The target is a DUF2867 domain-containing protein from Actinomycetes.

Target sequence: MPTRTDLPELDDLLPTVDEIDVKTVRGAVSLREFTAGALGYSPLWIKGLFAVRMVVARVLRLETTGIPASRRLRPETVSFTPGAPATFFEVVRGEEDHYLLLKVTDNHLIGWLAIITDDAQPESTFKVVTLVRYLRPAGRFYYNLIRPFHHLVVASMAAAGTRSFAPR

Starting binder: KKKKKKKLILLLKSILKKMSKVIDYYNKNGGDEDGLDKFPAFANKIFAKIIKEMKEFEEYLKNE

Every structure and every change in binding described here is a prediction, not a measurement.

Round 1 applies p.Ile15Met + p.Leu16Phe + p.Met19Phe to the starting binder, our first reference, and the modelled interface deteriorates sharply. On the binder's first helix, Ile15 lies against target Val52 and Val55, Leu16 against target Leu145, and Met19 between target Val52 and Phe149. The variant cannot be placed reliably, perhaps because the larger side chains crowd this hydrophobic surface.

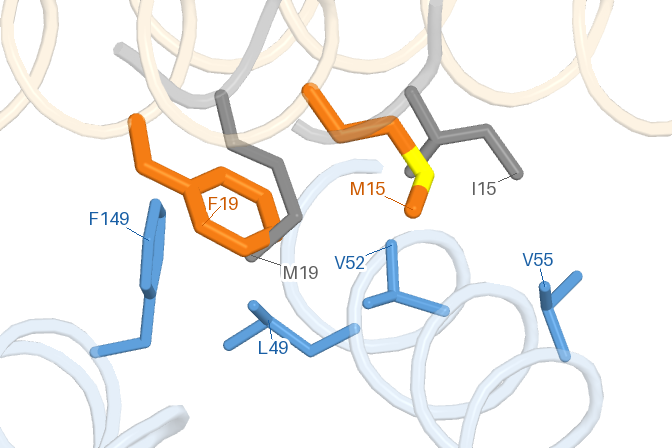
The edits p.Met19Phe and p.Ile15Met, with old side chains in gray, new ones in orange, and target Leu49, Val52, Val55 and Phe149 in blue. The close-ups each come from a single predicted structure, whose polar contacts are dashed; the text counts only contacts that most of the models share.

In round 2, p.Leu8Glu + p.Ile15Lys + p.Ala43Val + p.Ile50Arg is predicted to be very damaging. Binder Leu8 and Ile15 normally cover target Val52, Val55 and Val59, while Ala43 rests on target Trp45 and Ile50 grazes target Val52. No dependable complex emerges, plausibly because valines cannot compensate for burying charges.

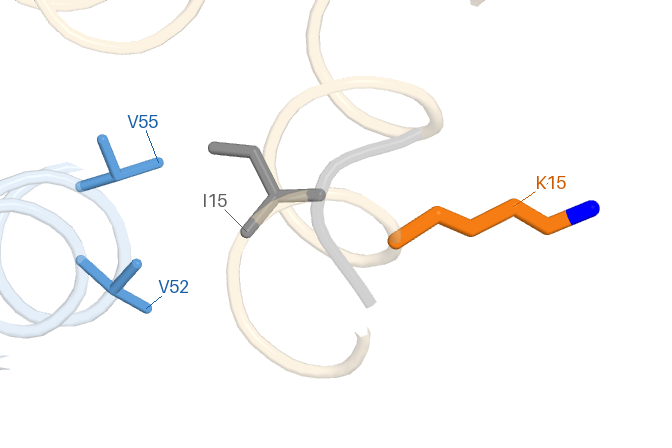
The edit p.Ile15Lys, overlaid on the reference pose beside target Val52 and Val55.

Round 3, p.Asp32Gly + p.Pro40Asp + p.Met54Ile, far outperforms the reference in silico. On the binder's second helix, Pro40 only brushes target Trp45, whereas Asp40 hydrogen-bonds to target Tyr41 and Trp45. Binder Ile54 keeps methionine's contacts with target Ala51 and Val55, and loop position 32 has no lasting partner either way. The hydrogen bonds are a tempting explanation, but no edit is isolated. All three are carried forward.

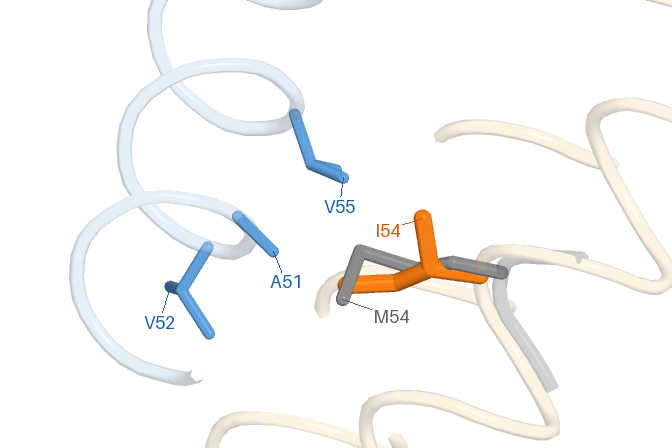
The edit p.Met54Ile beside target Ala51, Val52 and Val55.

For round 4, p.Phe39Met + p.Asp40Val + p.Ala43Tyr, the predicted effect is strongly negative. All three original residues meet target Trp45, and the variant has no trustworthy placement. Valine's side chain cannot hydrogen-bond, and tyrosine may not fit where alanine sits.

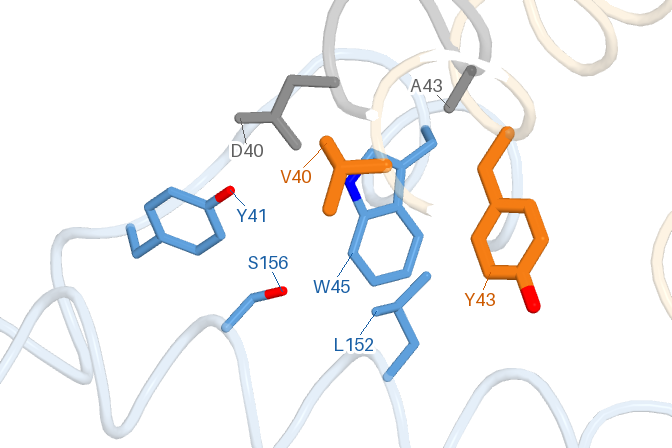
The edits p.Asp40Val and p.Ala43Tyr with target Tyr41, Trp45, Leu152 and Ser156.

Round 5 brings p.Val22Ile + p.Ala48Pro + p.Leu61His and underperforms badly in silico. Binder residue 22 still touches target Phe149, while residue 61 loses its glancing contact with target Arg58. Despite gains elsewhere, binder Asn44 and Ile51 stop packing against target Leu44. I suspect that the proline between them distorts the helix.

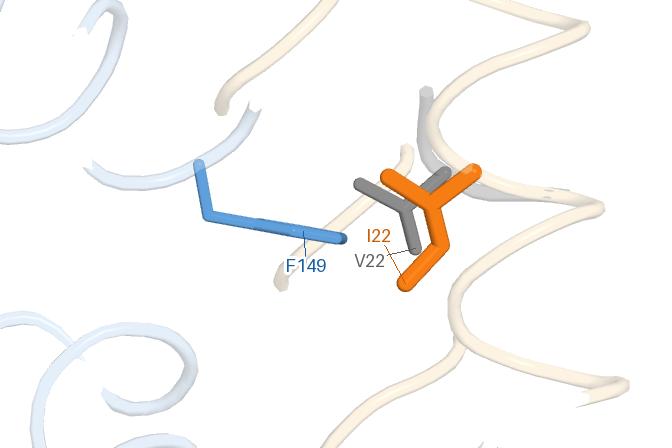
The edit p.Val22Ile next to target Phe149.

In round 6, p.Leu16Ile + p.Val22Asp is predicted to be very harmful. The original residues touch target Leu145 and Phe149, respectively, and the variant finds no convincing position. Aspartate is a poor partner for an aromatic face, and both edits could weaken the helix.

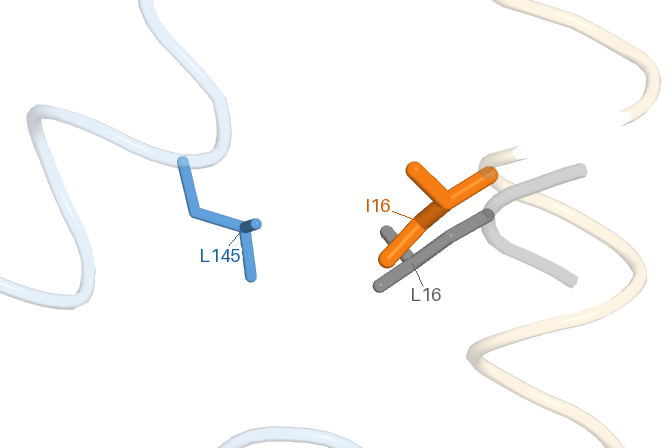
The edit p.Leu16Ile, overlaid on the reference pose near target Leu145.

With p.Leu8Val + p.Leu12Tyr + p.Leu36Ile in round 7, the modelled interface deteriorates greatly. The shorter binder Val8 keeps target Val59 but loses Arg58, Tyr12 trades target Val59 for Leu145, and residue 36 remains peripheral. Binder Ile15 and Leu16 also lose contacts, suggesting that the first helix sits less well.

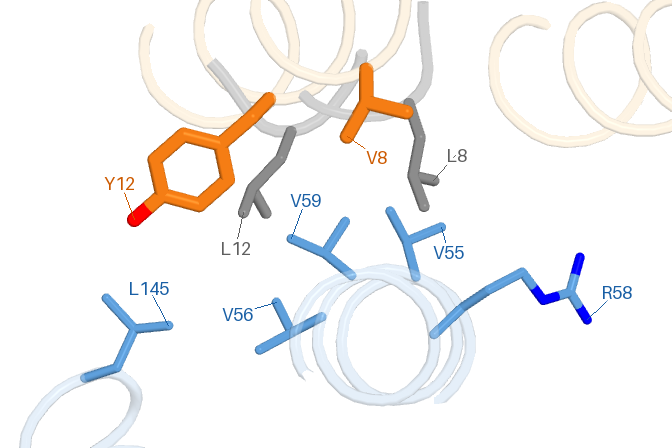
The edits p.Leu8Val and p.Leu12Tyr among target Val55, Val56, Arg58, Val59 and Leu145.

Round 8, p.Lys5Leu + p.Ile15Met + p.Ile23Leu + p.Gly31Val, is predicted to be advantageous. Binder Met15 retains target Val52 and Val55, Leu23 retains target Pro148 and Phe149, and residue 5 stays unengaged. Val31 gives the binder's loop a side chain that reaches target Ala155, and binder Leu36 settles against target Tyr41, Ser156 and Ala159. This may outweigh contacts lost by binder Leu8, Leu16 and Val22. All four edits enter the reference, so Met15 alone probably does not explain round 1.

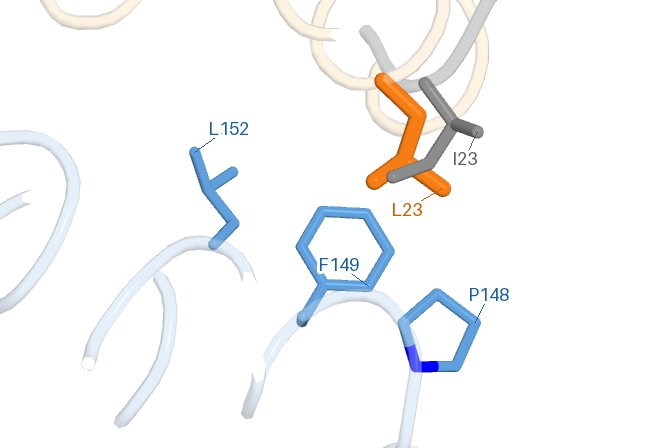
The edit p.Ile23Leu with target Pro148, Phe149 and Leu152.

Round 9 tries p.Val31Gly + p.Leu36Gln + p.Asp40Ala + p.Asn44Asp, which is predicted to be tolerated, with little net change. Binder Gly31 gives up target Ala155 and Ala40 loses aspartate's hydrogen bonds, so neither feature seems indispensable. In possible compensation, binder Gln36 hydrogen-bonds to target Ser156, and binder Val22 and Phe47 pick up target Phe149. Binder Asp44 preserves the hydrogen bonds to the backbone of target Leu44 and Trp45. The reference stays.

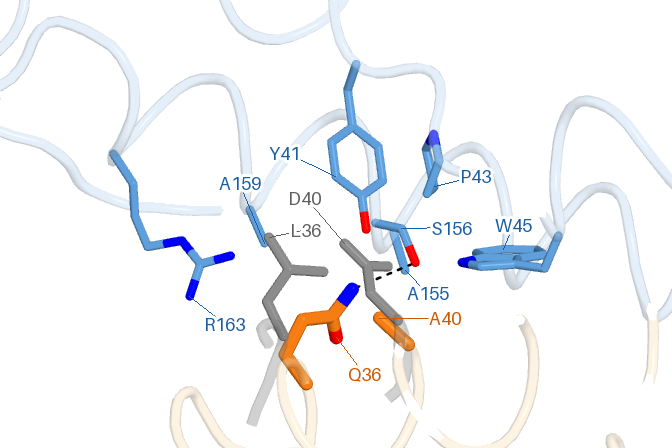
The edits p.Leu36Gln and p.Asp40Ala near target Tyr41, Trp45, Ser156 and Ala159.

The predicted effect of round 10, p.Val22Tyr + p.Val31Glu, is heavily negative. Binder Val22 skims target Leu152, and Val31 lies on target Ala155. With no reliable model of the variant complex, I can only infer that a large ring or a charge suits this nonpolar patch poorly.

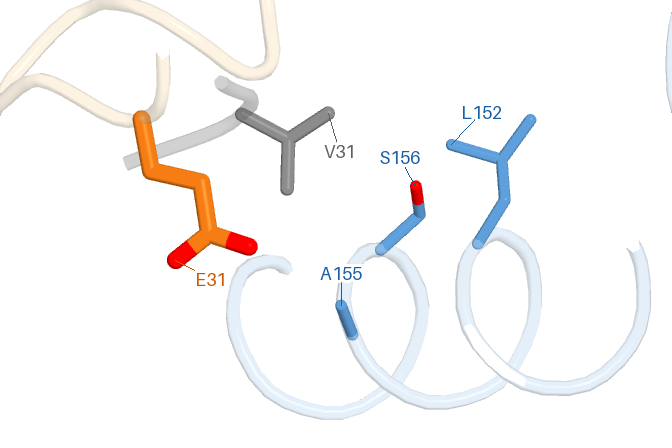
The edit p.Val31Glu, overlaid on the reference pose by target Leu152, Ala155 and Ser156.

In round 11, p.Asp40Asn + p.Lys45Pro outperforms the reference in silico. Binder Asn40 keeps the hydrogen bonds to target Tyr41 and Trp45 without a charge, though it no longer packs against target Tyr41 and Pro43. Binder residue 45 has no stable contact before or after, and Leu11 loses target Val55. The contacts do not explain the gain, but both edits are carried forward.

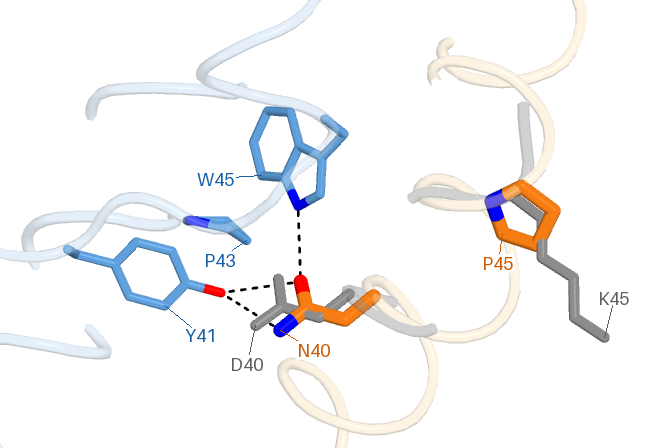
The edits p.Asp40Asn and p.Lys45Pro with target Tyr41, Pro43 and Trp45.

Round 12, p.Phe39Tyr + p.Asn40Arg + p.Ile51Val + p.Ile54Tyr, is predicted to be severely damaging. Binder Tyr39 keeps its partners, but Arg40 loses asparagine's hydrogen bonds and Val51 leaves target Leu44 and Gly48 for Lys47. Binder Tyr54 reaches target Met54 and Ile67 while losing Val52. Binder Asn44 also loses its hydrogen bond to target Leu44, so the added bulk may be displacing the helix.

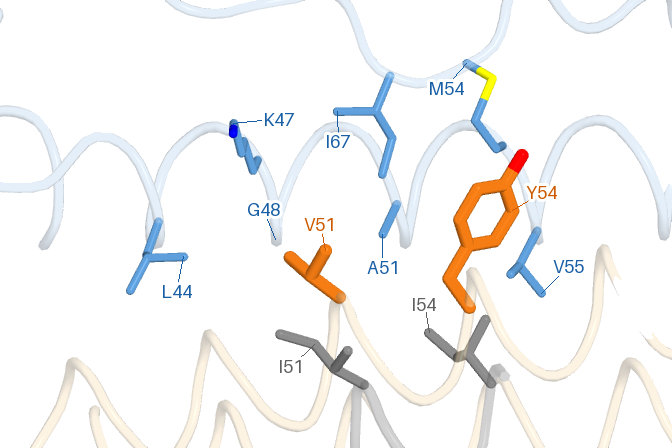
The edits p.Ile54Tyr and p.Ile51Val among target Leu44, Lys47, Gly48, Ala51, Met54, Val55 and Ile67.

In round 13, p.Asn40Asp + p.Glu64Gln leaves the modelled interface about as good as before, and is not kept. Binder Asp40 makes the same hydrogen bonds, and the terminal residue stays unengaged. This hints that binder Pro45 contributes in round 11, without isolating it.

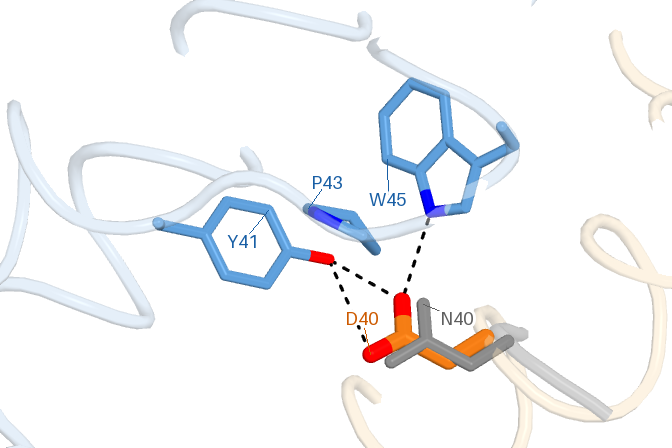
The edit p.Asn40Asp beside target Tyr41, Pro43 and Trp45.

Round 14 combines p.Met19Thr + p.Leu23Phe + p.Val31Asn + p.Phe39Leu and underperforms by a wide margin in silico. Binder positions 19, 23, 31 and 39 lose target Val52, Phe149, Ala155 and Leu152, respectively. A general thinning of hydrophobic contact is the likely cost.

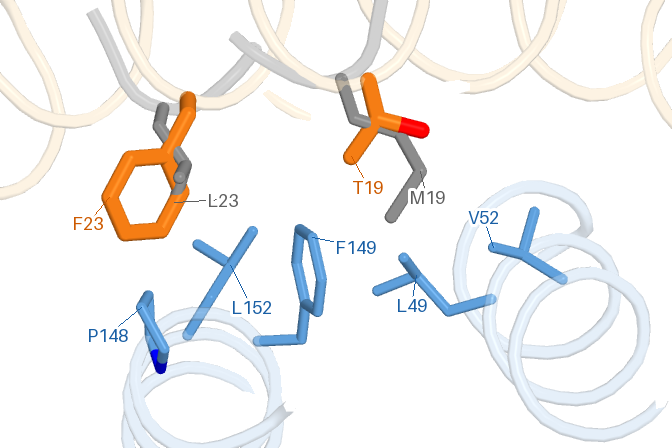
The edits p.Met19Thr and p.Leu23Phe with target Leu49, Val52, Pro148, Phe149 and Leu152.

For round 15, p.Val22Ile + p.Leu36Lys + p.Glu58Met is predicted to be highly harmful. Of these binder residues, only Leu36 is well engaged, against target Tyr41, Ser156, Ala159, Ala160 and Arg163. Lysine could be repelled by that arginine, though the variant's placement is too uncertain to tell.

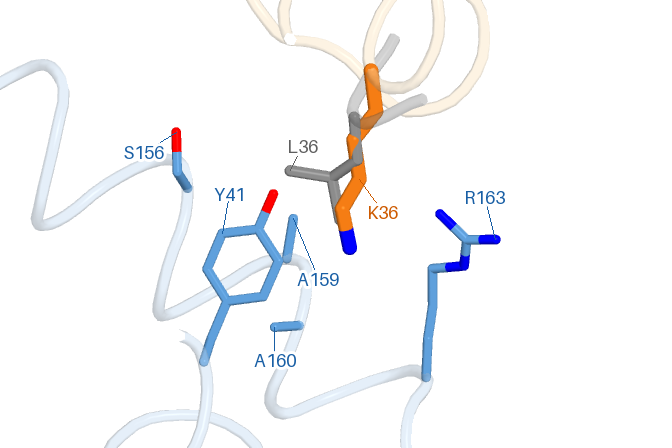
The edit p.Leu36Lys amid target Tyr41, Ser156, Ala159, Ala160 and Arg163.

With p.Leu23Trp + p.Phe39Trp in round 16, the modelled interface deteriorates steeply. Binder Trp39 still meets target Trp45 and Leu152, but Trp23 keeps target Pro148 while losing Phe149, just as phenylalanine does. Aromatic rings seem to fit this position less well than leucine.

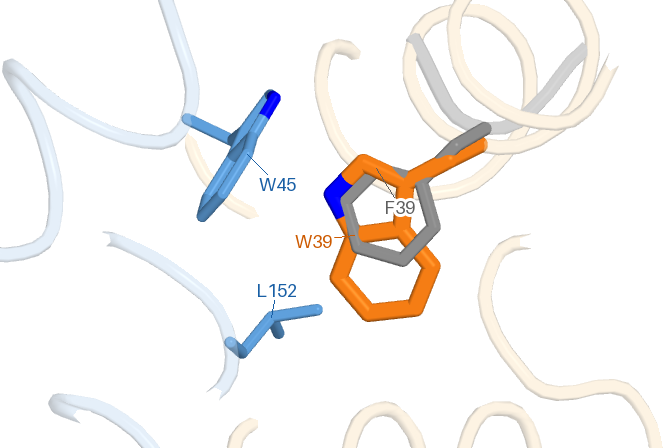
The edit p.Phe39Trp with target Trp45 and Leu152.

Round 17, p.Asn27Lys + p.Ala41Asp, is predicted to be harmless but brings no clear gain. Neither position holds a lasting contact before or after, which probably explains the indifference. The reference is unchanged.

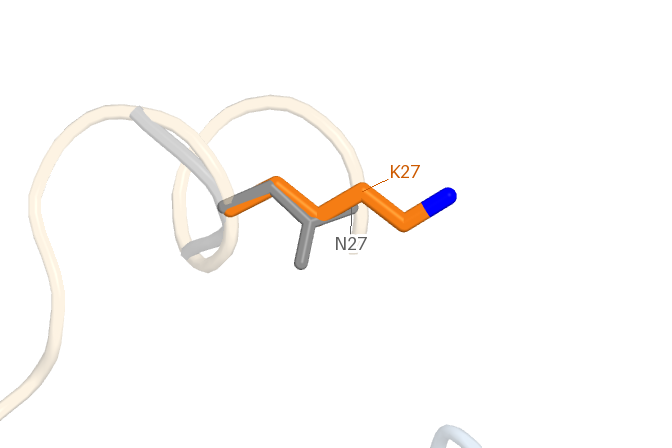
The edit p.Asn27Lys, with no target residue near enough to draw.

The best design is the one from round 11, which far outperforms the start in silico and has a confidently predicted interface. It carries p.Lys5Leu + p.Ile15Met + p.Ile23Leu + p.Gly31Val + p.Asp32Gly + p.Pro40Asn + p.Lys45Pro + p.Met54Ile.

Final binder: KKKKLKKLILLLKSMLKKMSKVLDYYNKNGVGEDGLDKFNAFANPIFAKIIKEIKEFEEYLKNE

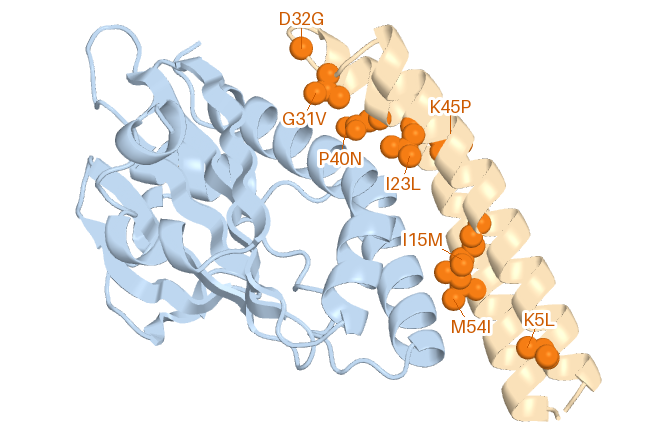
The whole final complex, with the target pale blue, the binder pale orange and side chains that differ from the start as orange spheres.

The predictions favor a mainly hydrophobic face of closely fitted side chains, although grouped edits leave each individual preference tentative. Aliphatic residues or methionine at binder positions 8, 15, 19, 51 and 54 cover the target helix from Leu44 to Val59. Binder Met19, Leu23, Tyr26 and Val31 follow the target helix from Pro148 to Ala155, while binder Phe39, Ala43 and Phe47 gather around target Trp45. Binder position 36 suits leucine, and apparently glutamine, beside target Ser156 and Ala159.

Among polar residues, the predictions favor asparagine or aspartate at binder position 40, facing target Tyr41 and Trp45, and at position 44, facing the backbone of target Leu44 and Trp45. Binder Asp37 also forms a modelled salt bridge with target Arg163.

They disfavor charges against the target's valines, lysine near its Arg163, and aromatic rings in place of the binder's aliphatic contacts. Every variant replacing binder Met19, Val22 or Phe39 fares much worse in silico, so these are best retained. Proline appears acceptable at binder position 45, which makes no lasting contact, but is suspect at 48, between the residues that hold target Leu44.